Sequence changes in a minibinder against a phage protein

The target is a phage protein with this sequence: MKIEGLKIGQTVFVKGIITDIEKDEILDLEIHTSENNFYVNSSDVYASPIQQKIEVPQCVIDWVDDSRERDYEFDEWFDPDNHPLEVYKWLNCKNKRQADINALALVTLIVNGPDAVTVQKEKLYTVEIPNPNRNSKGCAKFRLEKLGDKVYLVKRKSKDVYQNKDSQKLTEQEIRKDFDWAWQQGFAEEVTE

The starting minibinder has this sequence: QLKIEDFTRMIISTMFALKEDPTEDGKRLAIETLERIKEEAEKQGYFTVAEVSQNLIQQIEAQ

Modelled complex:
Amino acid sequence: MKIEGLKIGQTVFVKGIITDIEKDEILDLEIHTSENNFYVNSSDVYASPIQQKIEVPQCVIDWVDDSRERDYEFDEWFDPDNHPLEVYKWLNCKNKRQADINALALVTLIVNGPDAVTVQKEKLYTVEIPNPNRNSKGCAKFRLEKLGDKVYLVKRKSKDVYQNKDSQKLTEQEIRKDFDWAWQQGFAEEVTE
Amino acid sequence: QLKIEDFTRMIISTMFALKEDPTEDGKRLAIETLERIKEEAEKQGYFTVAEVSQNLIQQIEAQ
Repeated sequence: MKIEGLKIGQTVFVKGIITDIEKDEILDLEIHTSENNFYVNSSDVYASPIQQKIEVPQCVIDWVDDSRERDYEFDEWFDPDNHPLEVYKWLNCKNKRQADINALALVTLIVNGPDAVTVQKEKLYTVEIPNPNRNSKGCAKFRLEKLGDKVYLVKRKSKDVYQNKDSQKLTEQEIRKDFDWAWQQGFAEEVTE
Repeated sequence: QLKIEDFTRMIISTMFALKEDPTEDGKRLAIETLERIKEEAEKQGYFTVAEVSQNLIQQIEAQ
């Protein structure tokens, strides 16, 4: 890290080695860096720097959990023949750098366990399509709803919007499969929770 | 200098090589390689990679 980029008050991390442990002391650890020895309380020490955890799709987490129950060895998780379609797509996404980050996320999940990653929250949308009828007021609106694996265009009263069922909360992929035109026209509004 | 994709490939390649040669010499080579990966990852600030490498070393030593 170059000194020109540093500011007073900036949090930094330094590699240290524990050189002595004295359990009965308030400052119970002796830490050795390249130039210095100093004493700290063990509760103030991080075994590694605090880092934002890598996000992993729920489908990958579920697959790894299932694969552990089947006693997978390390190489089996990286055999493409063993990848469910959605795991394969995630590992082989279009962006090469993102694909490499996703591969590291899989290694991290496998080796360090599920607590080393966070679940990627998939954004949900409601889709409301204006009714083109000529001049009716208070009329129902067309909404997309999911039933099973399929999305349907249904006619709902406007006040039913505030009682949104989970069936009206759709992913981008679910909308764009059969209603890409509605997505392109901007009729999808993100559900904020 | 190594990039995040290089570390990932090196870890995966090391574990595949160990699978192909699971002798005591193969284990020793894998551990040595993972220690170098850990050190370089720490140097470059990839501490998740370093943690993965250390956990793999411990797993191999427990075999």

All structures and binding outcomes described here are predictions from a model, and none has been measured in an experiment.

Round 1 makes the mutation Q58R, and by the model the binder becomes more likely to bind. Position 58 lies in the binder's third helix, where neither glutamine nor arginine keeps a steady contact with the target, so the contacts do not explain the gain. The variant becomes the parent sequence, the design on which further mutations are made and against which they are judged.

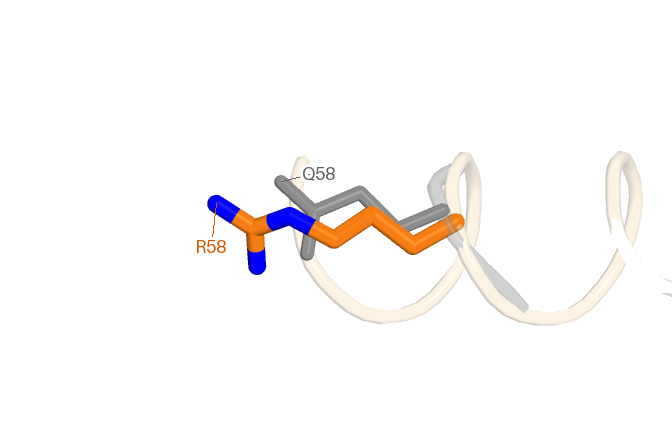
Q58R, with no target residue near enough to draw; close-ups show the old side chain in gray, the new one in orange and target residues in blue. Each close-up shows one of several predicted models, with close polar atoms joined by dashes; a bond that most other predictions lack is treated as absent in the text.

Round 2 tries F16W, which the model finds far less likely to bind. Phe16, in the binder's first helix, rests against the target's Phe74, Asp75 and Phe78. Tryptophan keeps only Asp75, and the binder's Thr48 also loses touch with the target's Thr108. The larger double ring probably cannot settle against the target's phenylalanines as a plain phenyl ring does. The parent sequence keeps Phe16.

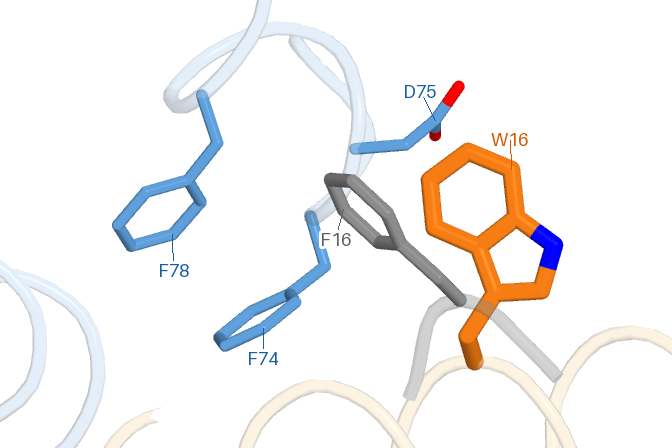
F16W beside the target's Phe74, Asp75 and Phe78.

Round 3 combines E5M+F16Y+L56K, and binding is predicted to be far less likely. The model cannot place this variant on the target with confidence. In the parent sequence, Glu5 of the first helix lies against the target's similarly charged Asp100, Phe16 meets the aromatic patch, and Leu56 of the third helix touches the target's Val111. A new hydroxyl or a new charge on these nonpolar surfaces could be costly, but the mutations cannot be judged separately. None is kept.

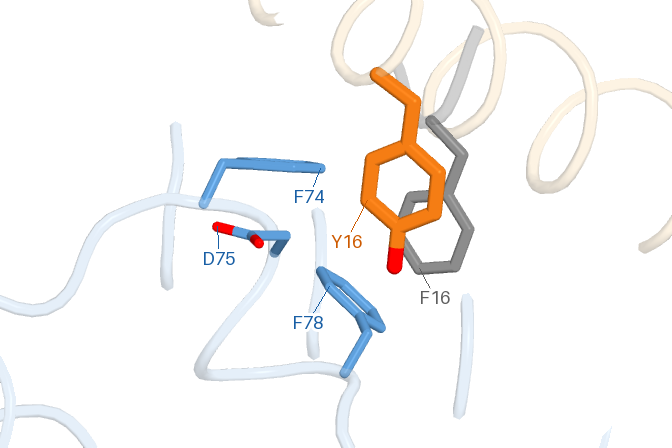
F16Y with the target's Phe74, Asp75 and Phe78.

Round 4 introduces G45K+L56R, giving a design far less likely to bind, by the model, and again no reliable placement. The binder's Gly45 sits in a loop and only grazes the target's Gln51. Glycine allows backbone angles that lysine adopts less easily, while arginine at 56 would put a charge where leucine covers the target's Val111. Either could be responsible, and both are dropped.

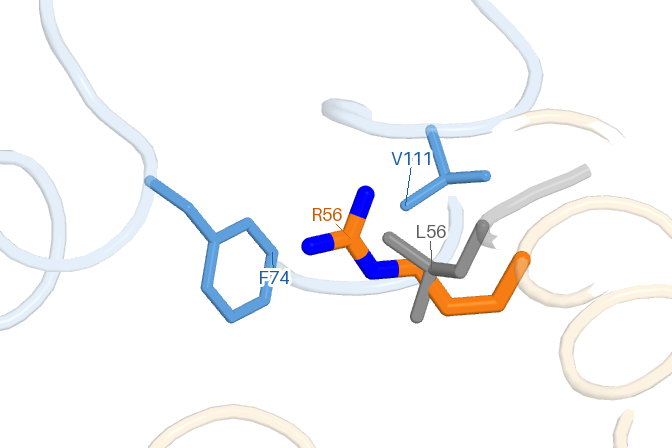
L56R with the target's Phe74 and Val111.

Round 5 tests T8V+F47L, and the model rates it far less likely to bind. Valine at 8, in the first helix, retains threonine's contacts with the target's Ala103 and Leu104 but has no hydroxyl. At the start of the third helix, Phe47 lies against the target's Pro49 and Gln51, whereas leucine meets Ser48 and Pro49. The binder's Val52 gains the target's Val107. The missing hydroxyl or the missing ring may matter, though this pair cannot tell us which. The parent sequence stands.

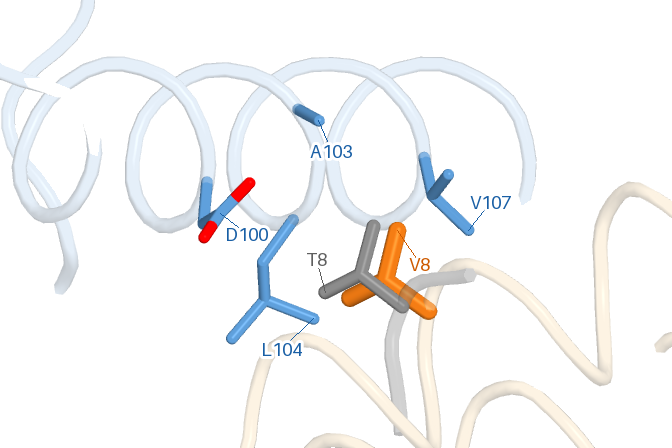
T8V among the target's Asp100, Ala103, Leu104 and Val107.

Round 6 pairs F47S+L56Y, and the predicted chance of binding falls sharply. No dependable arrangement of the complex emerges. Serine is probably too small to replace the binder's Phe47 against the target's Pro49 and Gln51, and tyrosine brings extra bulk and a hydroxyl to the spot beside the target's Val111. Neither mutation is carried forward.

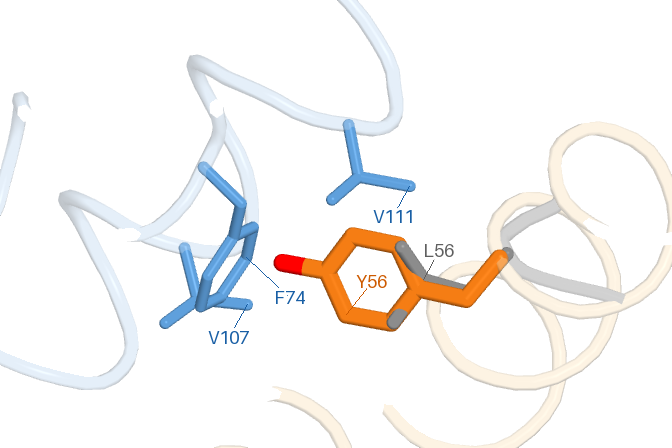
L56Y, laid onto the earlier design's pose, with the target's Phe74, Val107 and Val111.

Round 7 makes T8S+V49T, which is more likely to bind according to the model. Ser8 still touches the target's Ala103 and Leu104 and adds a hydrogen bond to the backbone of its Asp100. In the third helix, Thr49 only brushes the target's Leu104, which valine had packed against. The binder's Glu5 forms a salt bridge with the target's Arg97 and eases its charge conflict with Asp100, while the binder's Thr48 loses the target's Thr108. The new polar contacts plausibly outweigh the lost packing, although the credit belongs to the pair. Both mutations enter the parent sequence.

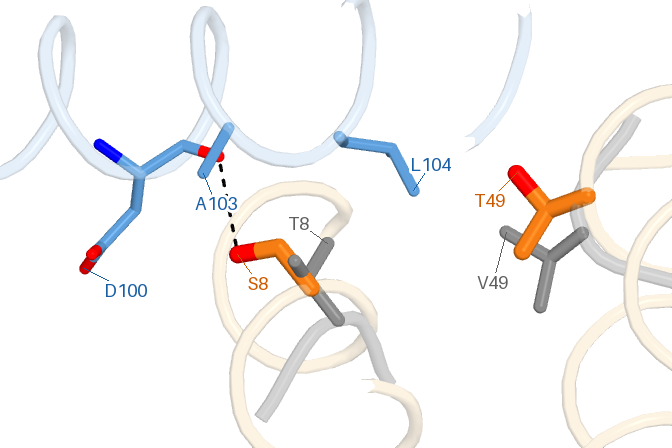
T8S+V49T near the target's Asp100, Ala103 and Leu104.

Round 8 tries K43R, and the model finds the binder about as likely to bind as before. Neither positive side chain at this second-helix position holds a steady contact with the target, which fits the lack of effect. Elsewhere, the binder's Leu56 picks up the target's Phe74 with no evident benefit. Lys43 stays.

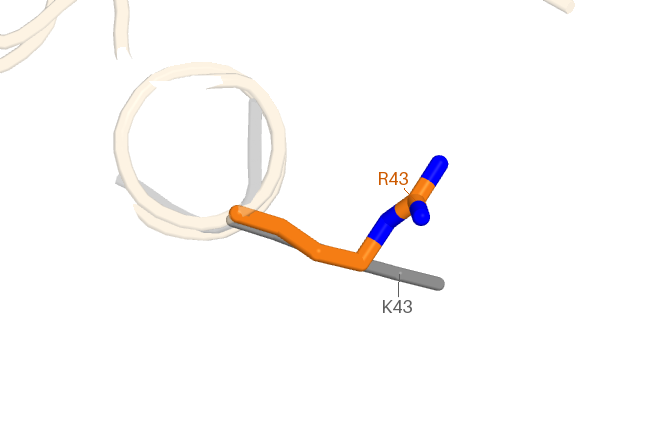
K43R, with no target residue close enough to be drawn.

Round 9 tests I4L, leaving the predicted likelihood of binding essentially unchanged. Near the start of the first helix, leucine lies against the target's Leu104 just as isoleucine does, so the two nonpolar isomers appear interchangeable here. A backbone hydrogen bond between the binder's Gly45 and the target's Gln51 disappears. The parent sequence is not updated.

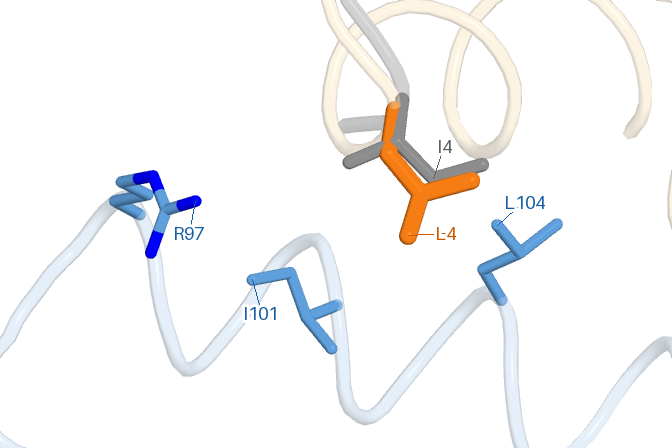
I4L with the target's Arg97, Ile101 and Leu104.

Round 10 brings together I4L+E40Q+T48Q, and by the model this design is more likely to bind. Leu4 only skims the target's Ile101 and Leu104, and position 40, in the second helix, has no steady contact before or after. The main rearrangement is at 48, in the third helix. Threonine hydrogen bonds to the target's Gln51, while the longer glutamine rests on its Ile54 and hydrogen bonds to the backbone of Ala116. The backbones of the binder's Gln48 and Val52 also bond to the target's Asn112. In the first helix, Ile12 takes over the target's Ala103 from Ser8, which settles against the target's Asp100.

Since I4L alone makes no difference, the network around the binder's Gln48 is an attractive explanation, but T48Q is not separated from the other mutations. All three join the parent sequence.

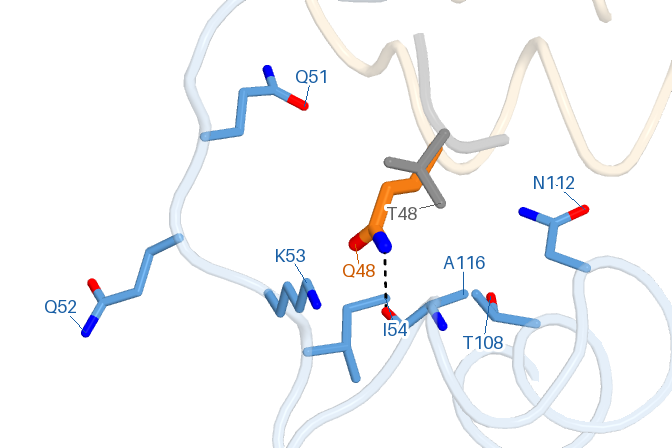
T48Q with the target's Gln51, Ile54, Asn112 and Ala116 among the surrounding residues.

Round 11 applies I12L+E42A+L56V, and the modelled binder is much less likely to bind. Ile12 nestles among the target's Phe74, Phe78, Ala103 and Val107, and Leu56 now spans the target's Phe74 and Val111. Both replacements lose Phe74. The binder shifts on the target, and its Phe16 lets go of the target's Phe74 and Asp75. Position 42, in the second helix, merely trades a faint contact with the target's Lys15 for one with Tyr46. Despite some new packing by the binder's Leu4 and Phe47, uncovering the target's Phe74 looks costly. The variant is discarded.

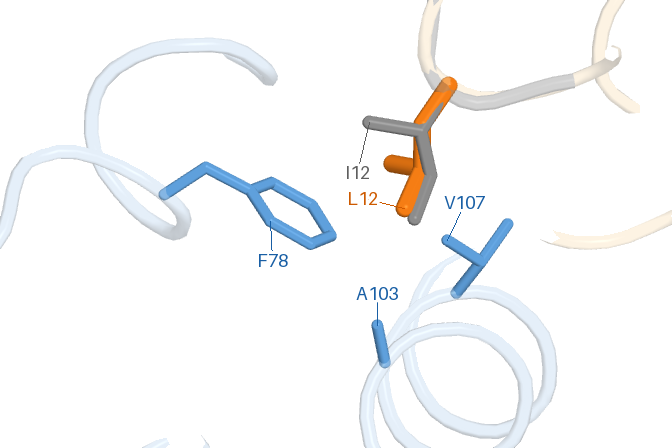
I12L, with the old binder laid onto the new pose, beside the target's Phe78, Ala103 and Val107.

Round 12 makes L4M+K19R+E51D, which the model judges less likely to bind. Met4 gains packing on the target's Ile54 and Leu104. In the first helix, Arg19 forms its salt bridge with the target's Asp75, whereas lysine pairs with Glu73. In the third helix, the shorter Asp51 hardly reaches the target's Asn112, on which glutamate had rested. The binder's Gln48 loses its bond to that asparagine, and its Ile12 loses the target's Phe74. These losses may outweigh the gain at position 4, but no single mutation can be blamed. The parent sequence is retained.

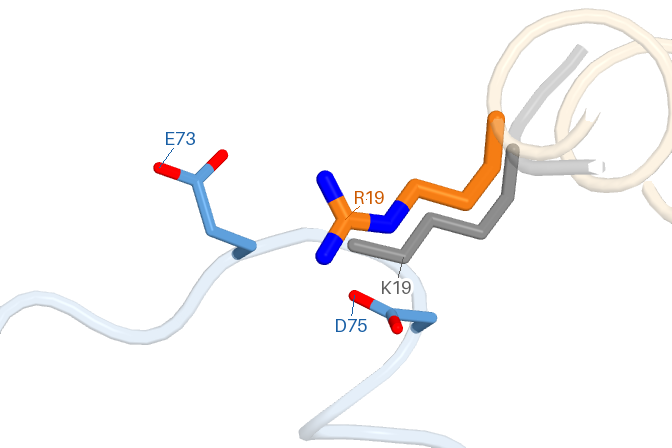
K19R with the target's Glu73 and Asp75.

Round 13 tries L4K+I12Q+L56F, and binding becomes far less likely by the model, which finds no trustworthy placement. Lysine puts a charge near the target's Ile101 and Leu104, glutamine puts a polar amide into the nonpolar patch occupied by the binder's Ile12, and phenylalanine adds bulk beside the target's Phe74 and Val111. Any of these could upset the fit, and all are set aside.

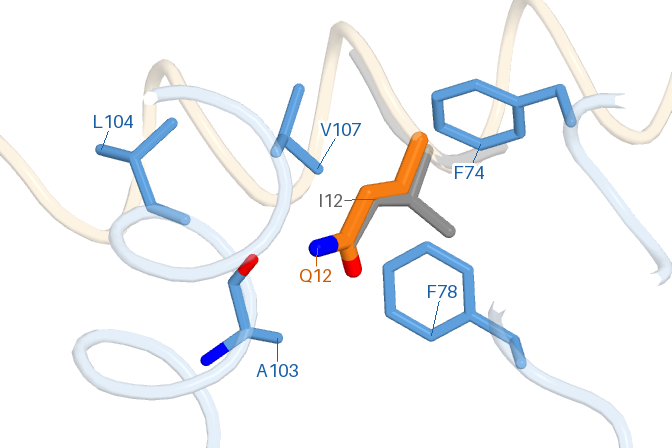
I12Q, laid onto the earlier design's pose, among the target's Phe74, Phe78, Ala103, Leu104 and Val107.

Round 14 tests L4E alone, and the model makes it less likely to bind. Glutamate lies against the target's Leu104, a nonpolar neighbor that offers its charge no partner. The binder's Glu5 gains the target's Ile101, but its Ser8, Ile12 and Asn55 lose packing on the target's Asp100, Ala103 and Val111, respectively. A charge here seems to loosen the wider fit, so Leu4 remains.

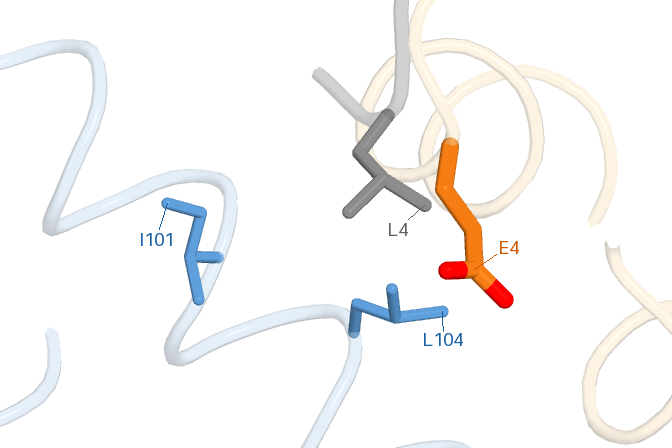
L4E beside the target's Ile101 and Leu104.

Round 15 introduces N55I, lowering the predicted likelihood of binding. Asn55, in the third helix, touches the target's Val111 and hydrogen bonds to its Asn112. Isoleucine touches both but has no side-chain group for that bond. The binder's Gln48 also loses its bond to the target's Asn112, and its Ile12 slips off the target's Phe74. The target's asparagine appears to need a polar partner more than extra nonpolar cover, and the parent sequence keeps Asn55.

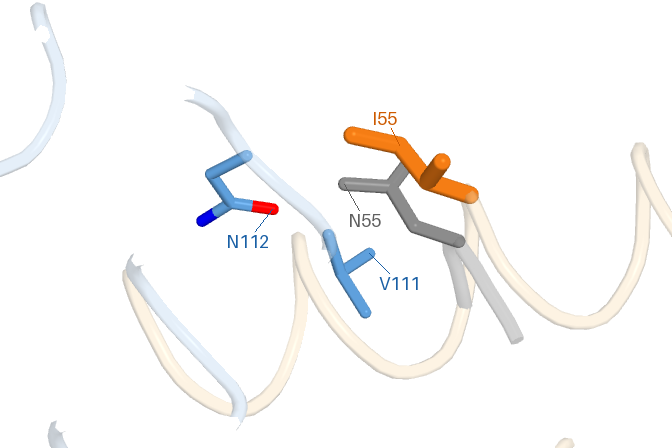
N55I with the target's Val111 and Asn112.

Round 16 combines R9A+L56I, and the result is far less likely to bind, by the model. Arg9, in the first helix, forms a salt bridge with the target's Asp100 despite the nearby positive charge of the target's Lys96. Alanine makes no lasting contact. Ile56 keeps the target's Val111 but loses Phe74, and the backbone bonds from the binder's Gln48 and Val52 to the target's Asn112 vanish. Both mutations remove plausible supports, so their shares are unknown. Neither is kept.

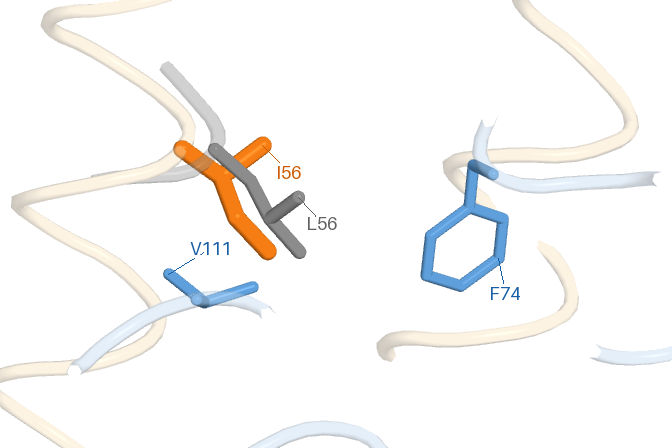
L56I with the target's Phe74 and Val111.

The best design overall comes from round 10 and carries I4L+T8S+E40Q+T48Q+V49T+Q58R. By the model, it is far more likely to bind than the starting design, and its interface is predicted with confidence.

Its sequence is: QLKLEDFSRMIISTMFALKEDPTEDGKRLAIETLERIKEQAEKQGYFQTAEVSQNLIRQIEAQ

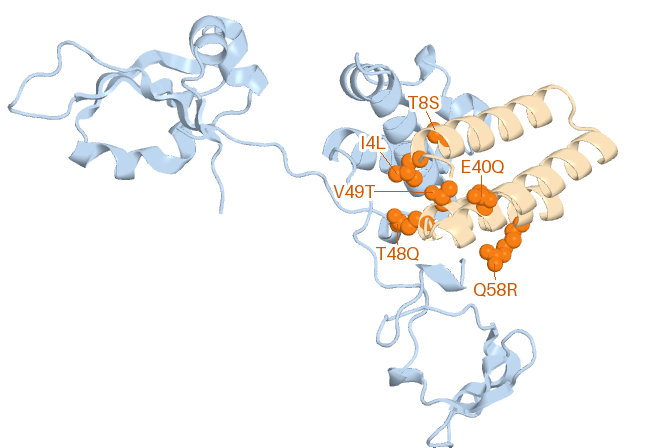
The whole final complex, with the target in pale blue, the binder in pale orange and side chains that differ from the start as orange spheres.

The predictions favor a binder whose first and third helices cover the target's nonpolar surface with closely fitting side chains. The binder's Ile12, Met15, Phe16 and Leu56 gather around the target's Phe74, with Ile12 and Phe16 also reaching Phe78. The binder's Val52 covers the target's Thr108 and Val111, and its Phe47 lies on the target's Pro49. Tryptophan at 16 is disfavored. Every design that replaces Ile12, Phe47 or Leu56 fares much worse, though always alongside other mutations, so these are prudent to keep. Position 4 accepts isoleucine or leucine and disfavors glutamate.

Around that core, the predictions favor polar partners of suitable reach. The binder's small Ser8 bonds to the backbone of the target's Asp100, and its Glu5, Arg9 and Lys19 pair with the target's Arg97, Asp100 and Glu73. The binder's Gln48, Glu51, Val52 and Asn55 surround the target's Asn112, with the amide at 55 preferred over isoleucine. Arg58 is also favored, for reasons the contacts do not reveal. The changes to avoid, by the model, are those that uncover the target's Phe74, put charge against its nonpolar surface, or strip hydrogen bonds from its Asn112.